Changing a minibinder against SoxR

The target is the redox-sensitive transcriptional activator SoxR from Streptosporangiales.

Target sequence: MTPDITIGELADRSGVPHSALRFYESQGLIHSRRTAGNQRRYVRATLRRVAFIRAAHHLGIPLSRVGEVLALLPSDGAPTREFWERASQCWSADIDSRIDRLERMRDRFTRCAGCGCLSFDGCALLD

Starting binder: RVPAKVFIRVGTRLLYGAYNGDPGDDDELYEKIRRFIKSLARELDEDDNGYVSREDFEEFVEFWERELYQ

Every structure and effect here comes from comparing computer-predicted interfaces, and none is measured.

1. Binder L15 and Y19, in helix 1, rest on target F23, and Y19 also meets target Q27, L63 and S64. With L15K and Y19F, is the binder predicted to become less sticky? Result: Yes, much less, so the starting design remains the current lead. The variant has no reliable pose. A charge beside target F23 may be costly, but the lost tyrosine hydroxyl could also matter.

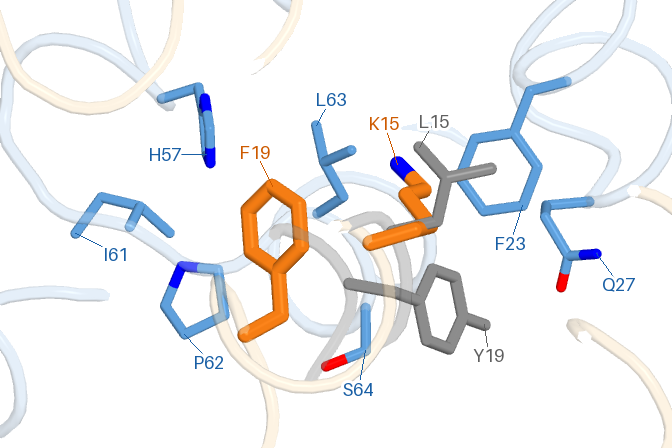
L15K and Y19F on the earlier pose, with old side chains gray, new ones orange, and target residues including F23, Q27 and L63 blue. The close-ups each come from a single predicted structure, whose polar contacts are dashed; only those that persist from model to model count as bonds in the text.

2. Binder K32 in helix 2 grazes target Q27, and the terminal Q70 grazes target H58. If K32N and Q70S are the only differences, does predicted binding stay the same? Result: No, it increases, and both changes are kept. N32 makes no steady contact and S70 still only brushes target H58, so the contacts do not explain the gain.

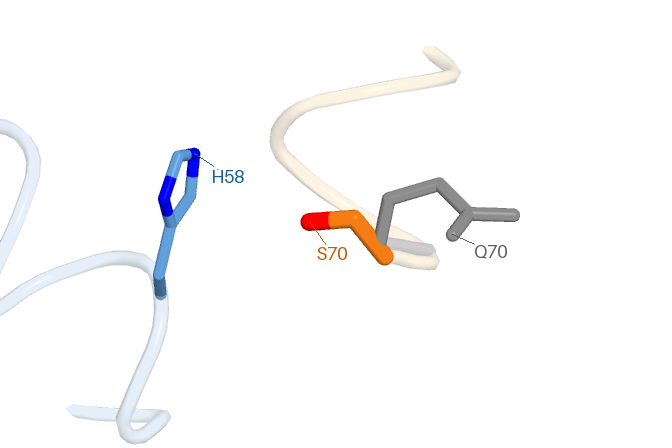
Q70S beside target H58.

3. Binder A18 in helix 1 hydrogen-bonds through its backbone to target H57 and L63, while E43 in helix 2 forms a salt bridge with target R22. Are A18Y and E43D a gain or a loss for binding? Result: A large predicted loss, and neither is kept. No dependable pose emerges. Tyrosine may be too bulky where the backbones approach closely, though the changes are not tested separately.

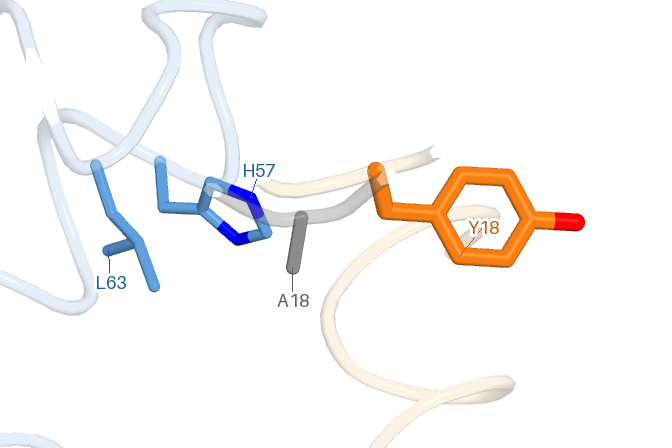
A18Y on the earlier pose, with target H57 and L63.

4. Binder loop residue P23 has no steady contact, and L68 in helix 3 just reaches target H57. What do P23E and L68N do to the strength of the complex? Result: They are predicted to strengthen it, and both join the current lead. N68 hydrogen-bonds to target H57, binder Y19 gains a backbone bond with target L63, and E23 has no steady partner in this model. An amide may suit the histidine better than leucine does, but the credit could belong to either change.

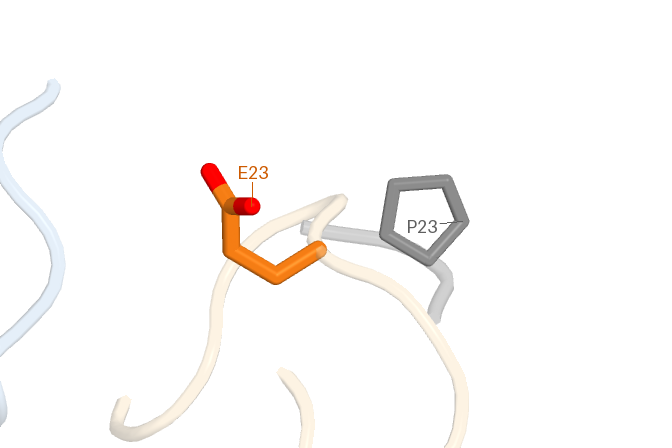
P23E, with the old binder laid onto the new pose and no target residue close enough to draw.

5. Binder E43 pairs with target R22. E67, in helix 3, forms a salt bridge with target R54 and both hydrogen-bonds to and lies against target H58. How do E43Q and E67R affect recognition of the target? Result: Predicted recognition suffers greatly, and both are dropped. Q43 retains a hydrogen bond to target R22, but R67 has no steady contact. At target H57, binder W64 gains packing while N68 loses its bond. The likely cost is the lost salt bridges, with a positive charge now replacing the partner of target R54.

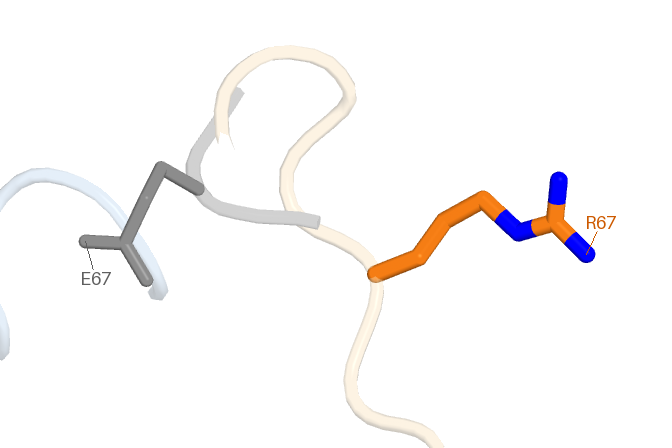
E67R, with the old binder laid onto the new pose and no target residue within drawing range.

6. Binder L15 leans on target F23, and A18 shares a backbone hydrogen bond with target L63. Are L15V and A18P a good or a bad idea for binding? Result: A bad idea, as predicted binding drops sharply and the current lead stands. The binder cannot be placed with confidence. Proline lacks a backbone amide hydrogen and valine favors helices less than leucine, so either could disturb helix 1.

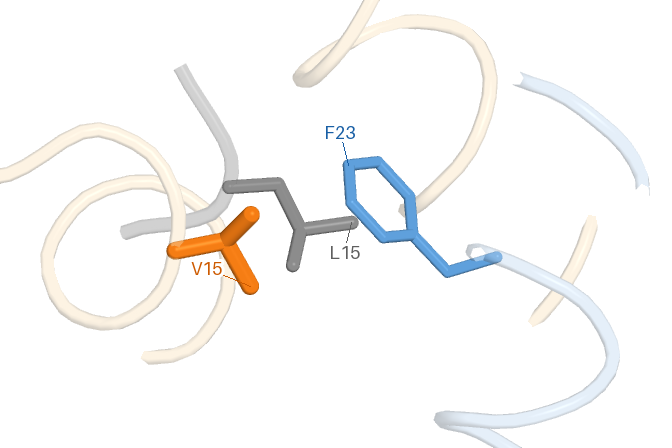
L15V beside target F23.

7. Binder L29, in helix 2, has no lasting contact with the target. Does L29V make the binder less sticky? Result: No, it is predicted to become stickier, and the change is kept. V29 has no lasting contact either. The smaller side chain might adjust how the helices sit together, but its contacts offer no explanation.

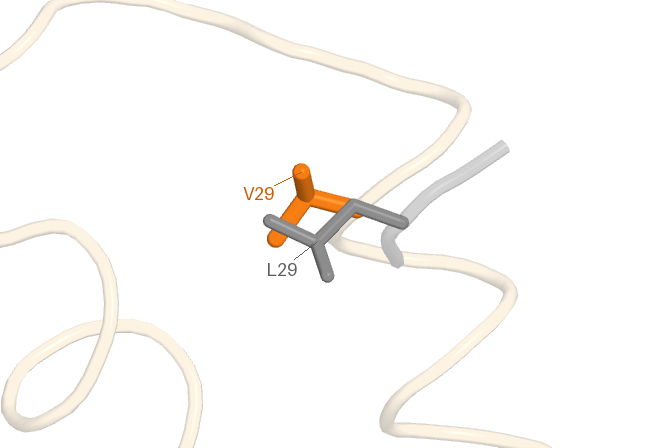
Binder L29V, with no target residue near enough to show.

8. Binder L15 touches target F23, N20 skims target P62 and S64, and loop residue D22 forms a salt bridge with target R98. If L15A, N20M and D22G are the only differences, does binding remain the same? Result: Yes, predicted binding is about the same, and the current lead stays. A15 still meets target F23, M20 skims target P62, and G22 loses the bridge. Binder Y19 leaves target F23, while binder A18, F60 and W64 gain packing on target L63, S19 and Y24, respectively. These gains and losses may cancel.

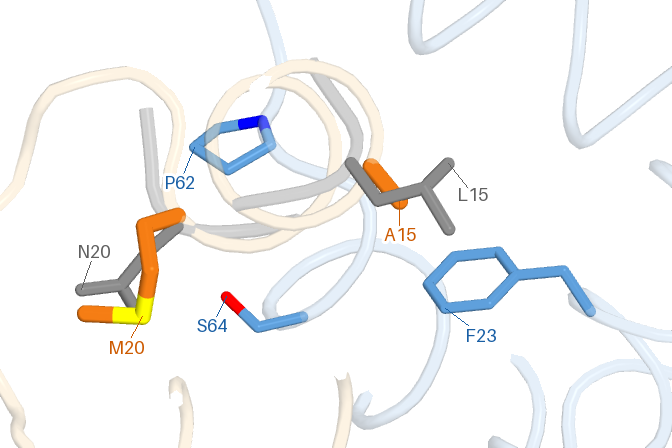
L15A and N20M with target F23, P62 and S64.

9. Binder L40 in helix 2 sits against target S19, and F63 in helix 3 covers target V16, P17 and A20. Are L40I and F63H a gain or a loss? Result: A large loss in modelled binding, so both are discarded. I40 keeps its contact and binder E67 adds a backbone bond to target H57, but H63 no longer reaches target V16. The smaller, more polar ring probably suits this nonpolar patch poorly, although L40I may contribute.

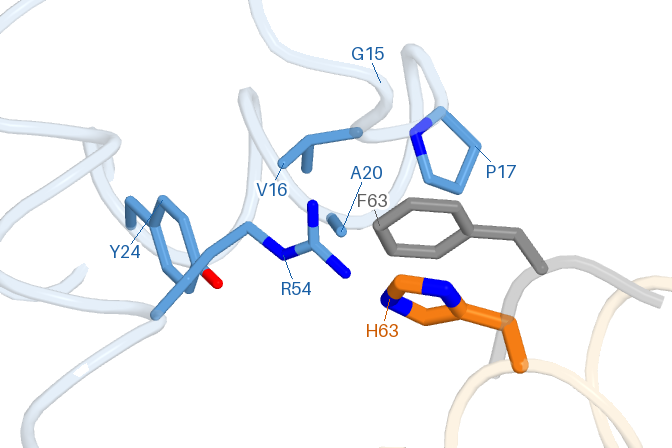
F63H with target residues including V16, P17 and A20.

10. Binder E43 pairs with target R22, E67 engages target R54 and H58, and S70 now rests on that same histidine. What do E43D, E67L and S70Q do to the strength of the complex? Result: They weaken it greatly in the prediction, and none is kept. D43 and Q70 preserve their positions' contacts, but L67 only lies against target H57. Binder E23 also loses a salt bridge to target R65 that the current lead has. Removing the carboxylate at position 67 is the likeliest cause.

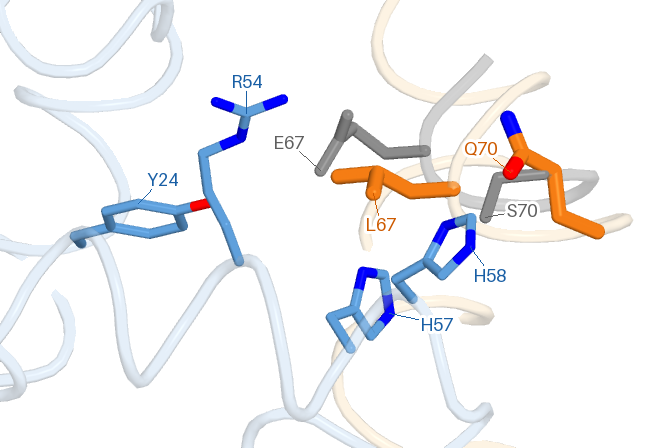
E67L and S70Q with target Y24, R54, H57 and H58.

11. Binder E67 again starts out bonded to target R54 and H58, with S70 against the latter. How do E67L and S70Q alone affect recognition? Result: Computed recognition suffers heavily, and the current lead is unchanged. L67 meets target H57, Q70 only grazes target H58 and R98, and binder A18 gains a backbone bond to target H57. The drop therefore does not require E43D, and leucine's packing seems a poor substitute for glutamate's polar bonds.

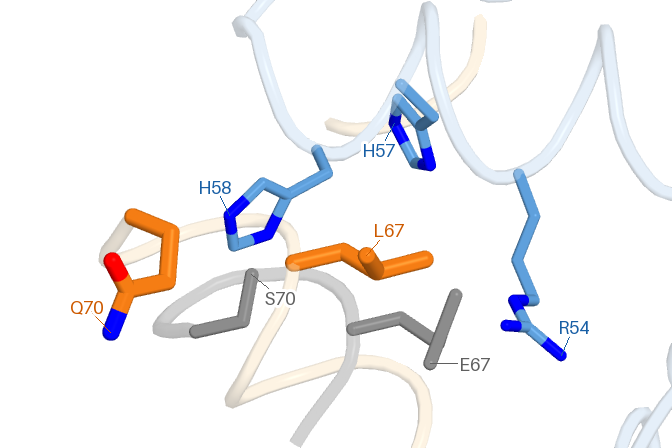
E67L and S70Q with target R54, H57 and H58.

12. Binder Y19 contacts target F23, Q27, L63 and S64, F36 in helix 2 lies across target R22, F23 and S26, and E67 holds target R54 and H58. Are Y19F, F36M and E67K a good or a bad idea? Result: A bad idea, with expected affinity falling steeply, and all are set aside. No trustworthy pose is found. Lysine near target R54 may be repelled, but the changes to the aromatic residues could also hurt.

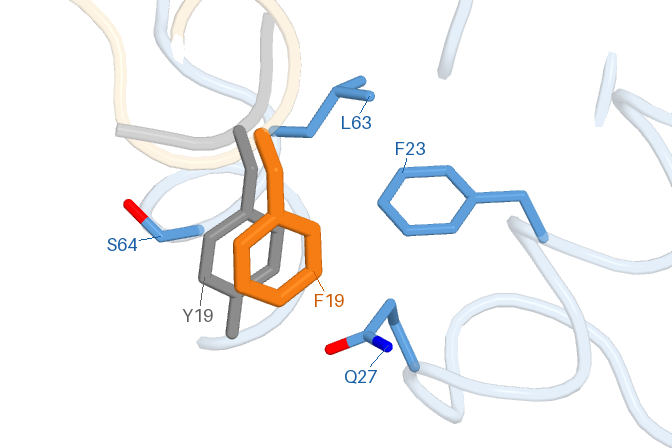
Y19F on the earlier pose, with target F23, Q27, L63 and S64.

13. Binder F63 spreads its ring over target V16, P17 and A20. With F63M, does the binder become less sticky? Result: Yes, far less in the prediction, so phenylalanine stays. M63 misses target V16, and binder E67 loses its hold on target R54 and H58, although W64 gains contact with target H57. This lone change suggests that the ring both fills the patch and helps position E67, a helical turn away.

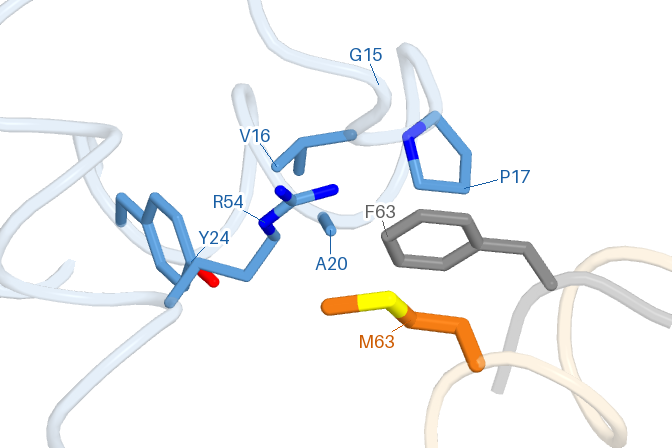
F63M with target residues including V16, P17, A20 and R54.

14. Binder V6 in helix 1 has no steady target contact, while E67 bonds to target R54 and H58. If V6E and E67L are the only differences, does binding remain the same? Result: No, predicted binding decreases greatly, and neither is retained. E6 finds no partner, and L67 rests on target H57 and H58 without polar bonds. Binder A18 and W64 gain contacts with target H57, but N68 loses its bond there and E23 its bridge to target R65. V6E may do harm too, but the recurring losses point to a need for glutamate at 67.

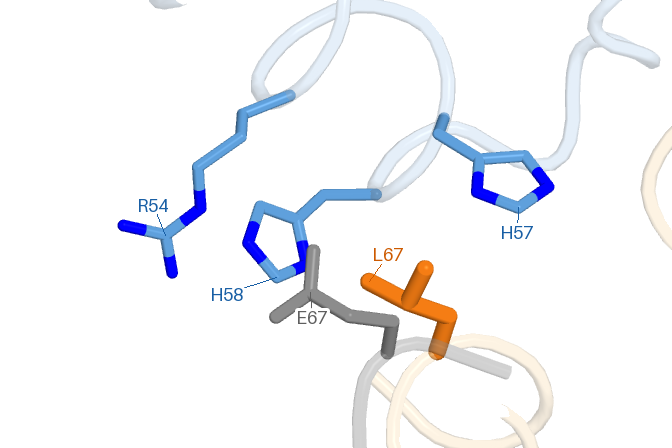
E67L with target R54, H57 and H58.

15. Binder Y19 nestles against target F23, Q27, L63 and S64, and F63 covers target V16, P17 and A20. Are Y19W and F63M a gain or a loss? Result: A large loss in predicted binding, and the current lead holds. W19 keeps tyrosine's contacts and adds target L29, but M63 again misses target V16 and binder E67 again disengages. F63M could account for the whole drop, leaving tryptophan's own effect unknown.

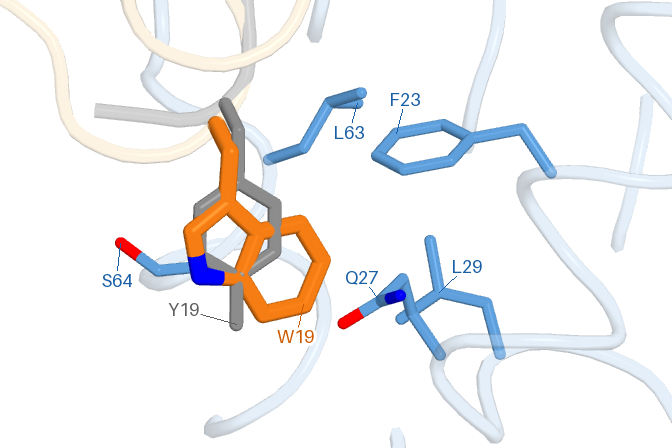
Y19W with target F23, Q27, L29, L63 and S64.

16. In the current lead, binder loop residue E23 forms salt bridges with target R65 and R98. What does E23T do to the strength of the complex? Result: Nothing notable is predicted, and E23 stays. T23 has no steady contact, which suggests that these bridges add little, perhaps because water competes for charges on a loop.

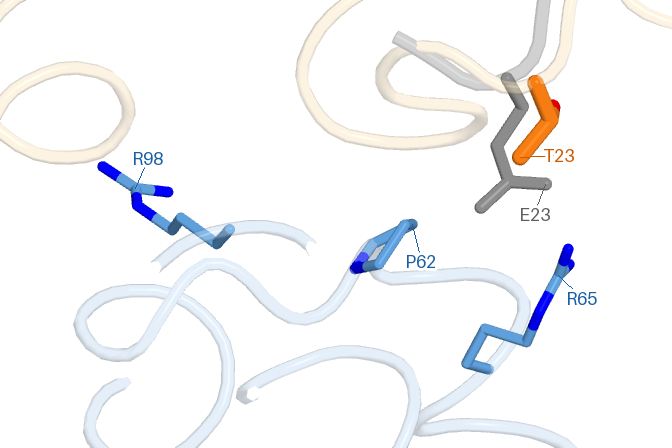
E23T with target P62, R65 and R98.

17. Binder N20 brushes target P62 and S64, E28 in helix 2 has no steady contact, and E43 pairs with target R22. How do N20M, E28A and E43D affect recognition? Result: Predicted recognition improves, and all three enter the current lead. M20 brushes target P62, A28 has no partner, and the shorter D43 keeps the salt bridge. These contacts do not explain the gain, but aspartate's apparent fit makes A18Y the likelier problem in trial 3.

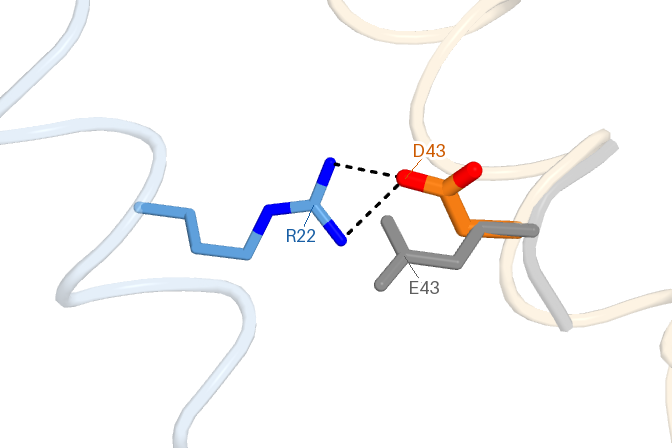
E43D beside target R22.

18. Binder K5 in helix 1 and L44 in helix 2 lack steady target contacts, and D22 now only grazes target R98. Are K5A, D22G and L44D a good or a bad idea? Result: A bad idea, since computed binding drops sharply, and none is kept. The pose becomes uncertain. D22G was part of a neutral trial earlier, so suspicion falls more on the others, especially L44D, whose charge could disrupt the binder's own packing.

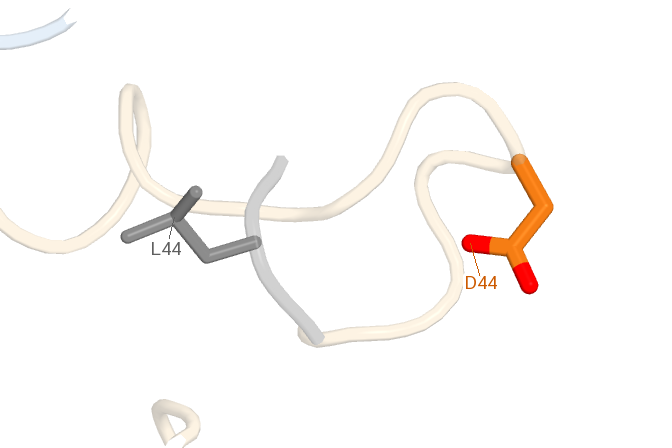
L44D on the earlier pose, with no target residue close enough to draw.

19. Binder A18 shares a backbone hydrogen bond with target L63. Does A18K make the binder less sticky? Result: Yes, it is predicted to be much less sticky, so alanine stays. K18 keeps that bond and adds packing and a backbone bond to target H57. However, binder Y19 leaves target F23, E59 leaves target P17, and E67 loses its hydrogen bond to target H58. A long side chain here probably shifts the binder, gaining local contacts at the expense of others.

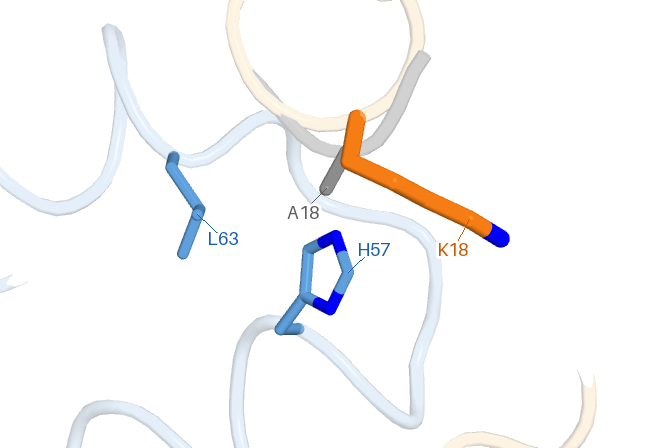
A18K with target H57 and L63.

The best design is the one from trial 17, carrying N20M, P23E, E28A, L29V, K32N, E43D, L68N and Q70S. Its predicted binding is far better than that of the start, and its interface is modelled with confidence.

Final binder: RVPAKVFIRVGTRLLYGAYMGDEGDDDAVYENIRRFIKSLARDLDEDDNGYVSREDFEEFVEFWERENYS

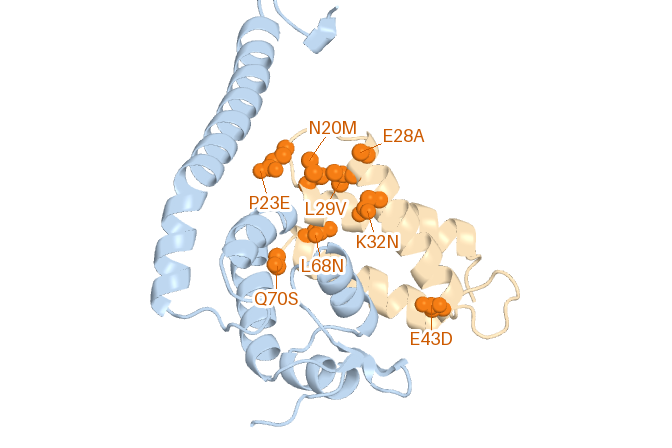
The final complex, with the target pale blue, the binder pale orange and side chains that differ from the start as orange spheres.

The predictions favor a nonpolar, largely aromatic center. Binder L15, Y19, I33, F36 and W64 gather around target F23, and F63 covers target V16, P17 and A20, where methionine serves poorly and histidine probably does too. Binder positions 18 and 19 bond to the backbone of target L63 and S64, a close approach that appears to need a small residue such as alanine at 18.

Around that center, the predictions favor glutamate at binder position 67 for target R54 and H58, and accept either glutamate or aspartate at 43 for target R22. The salt bridges from the binder's loop seem dispensable. Designs fare poorly with bulk or proline at 18, leucine or a positive charge at 67, or a new charge at 15 or 44, though most of these changes come alongside others. The predicted gains come from leaving the central contacts intact and varying positions at the rim of the interface or away from it.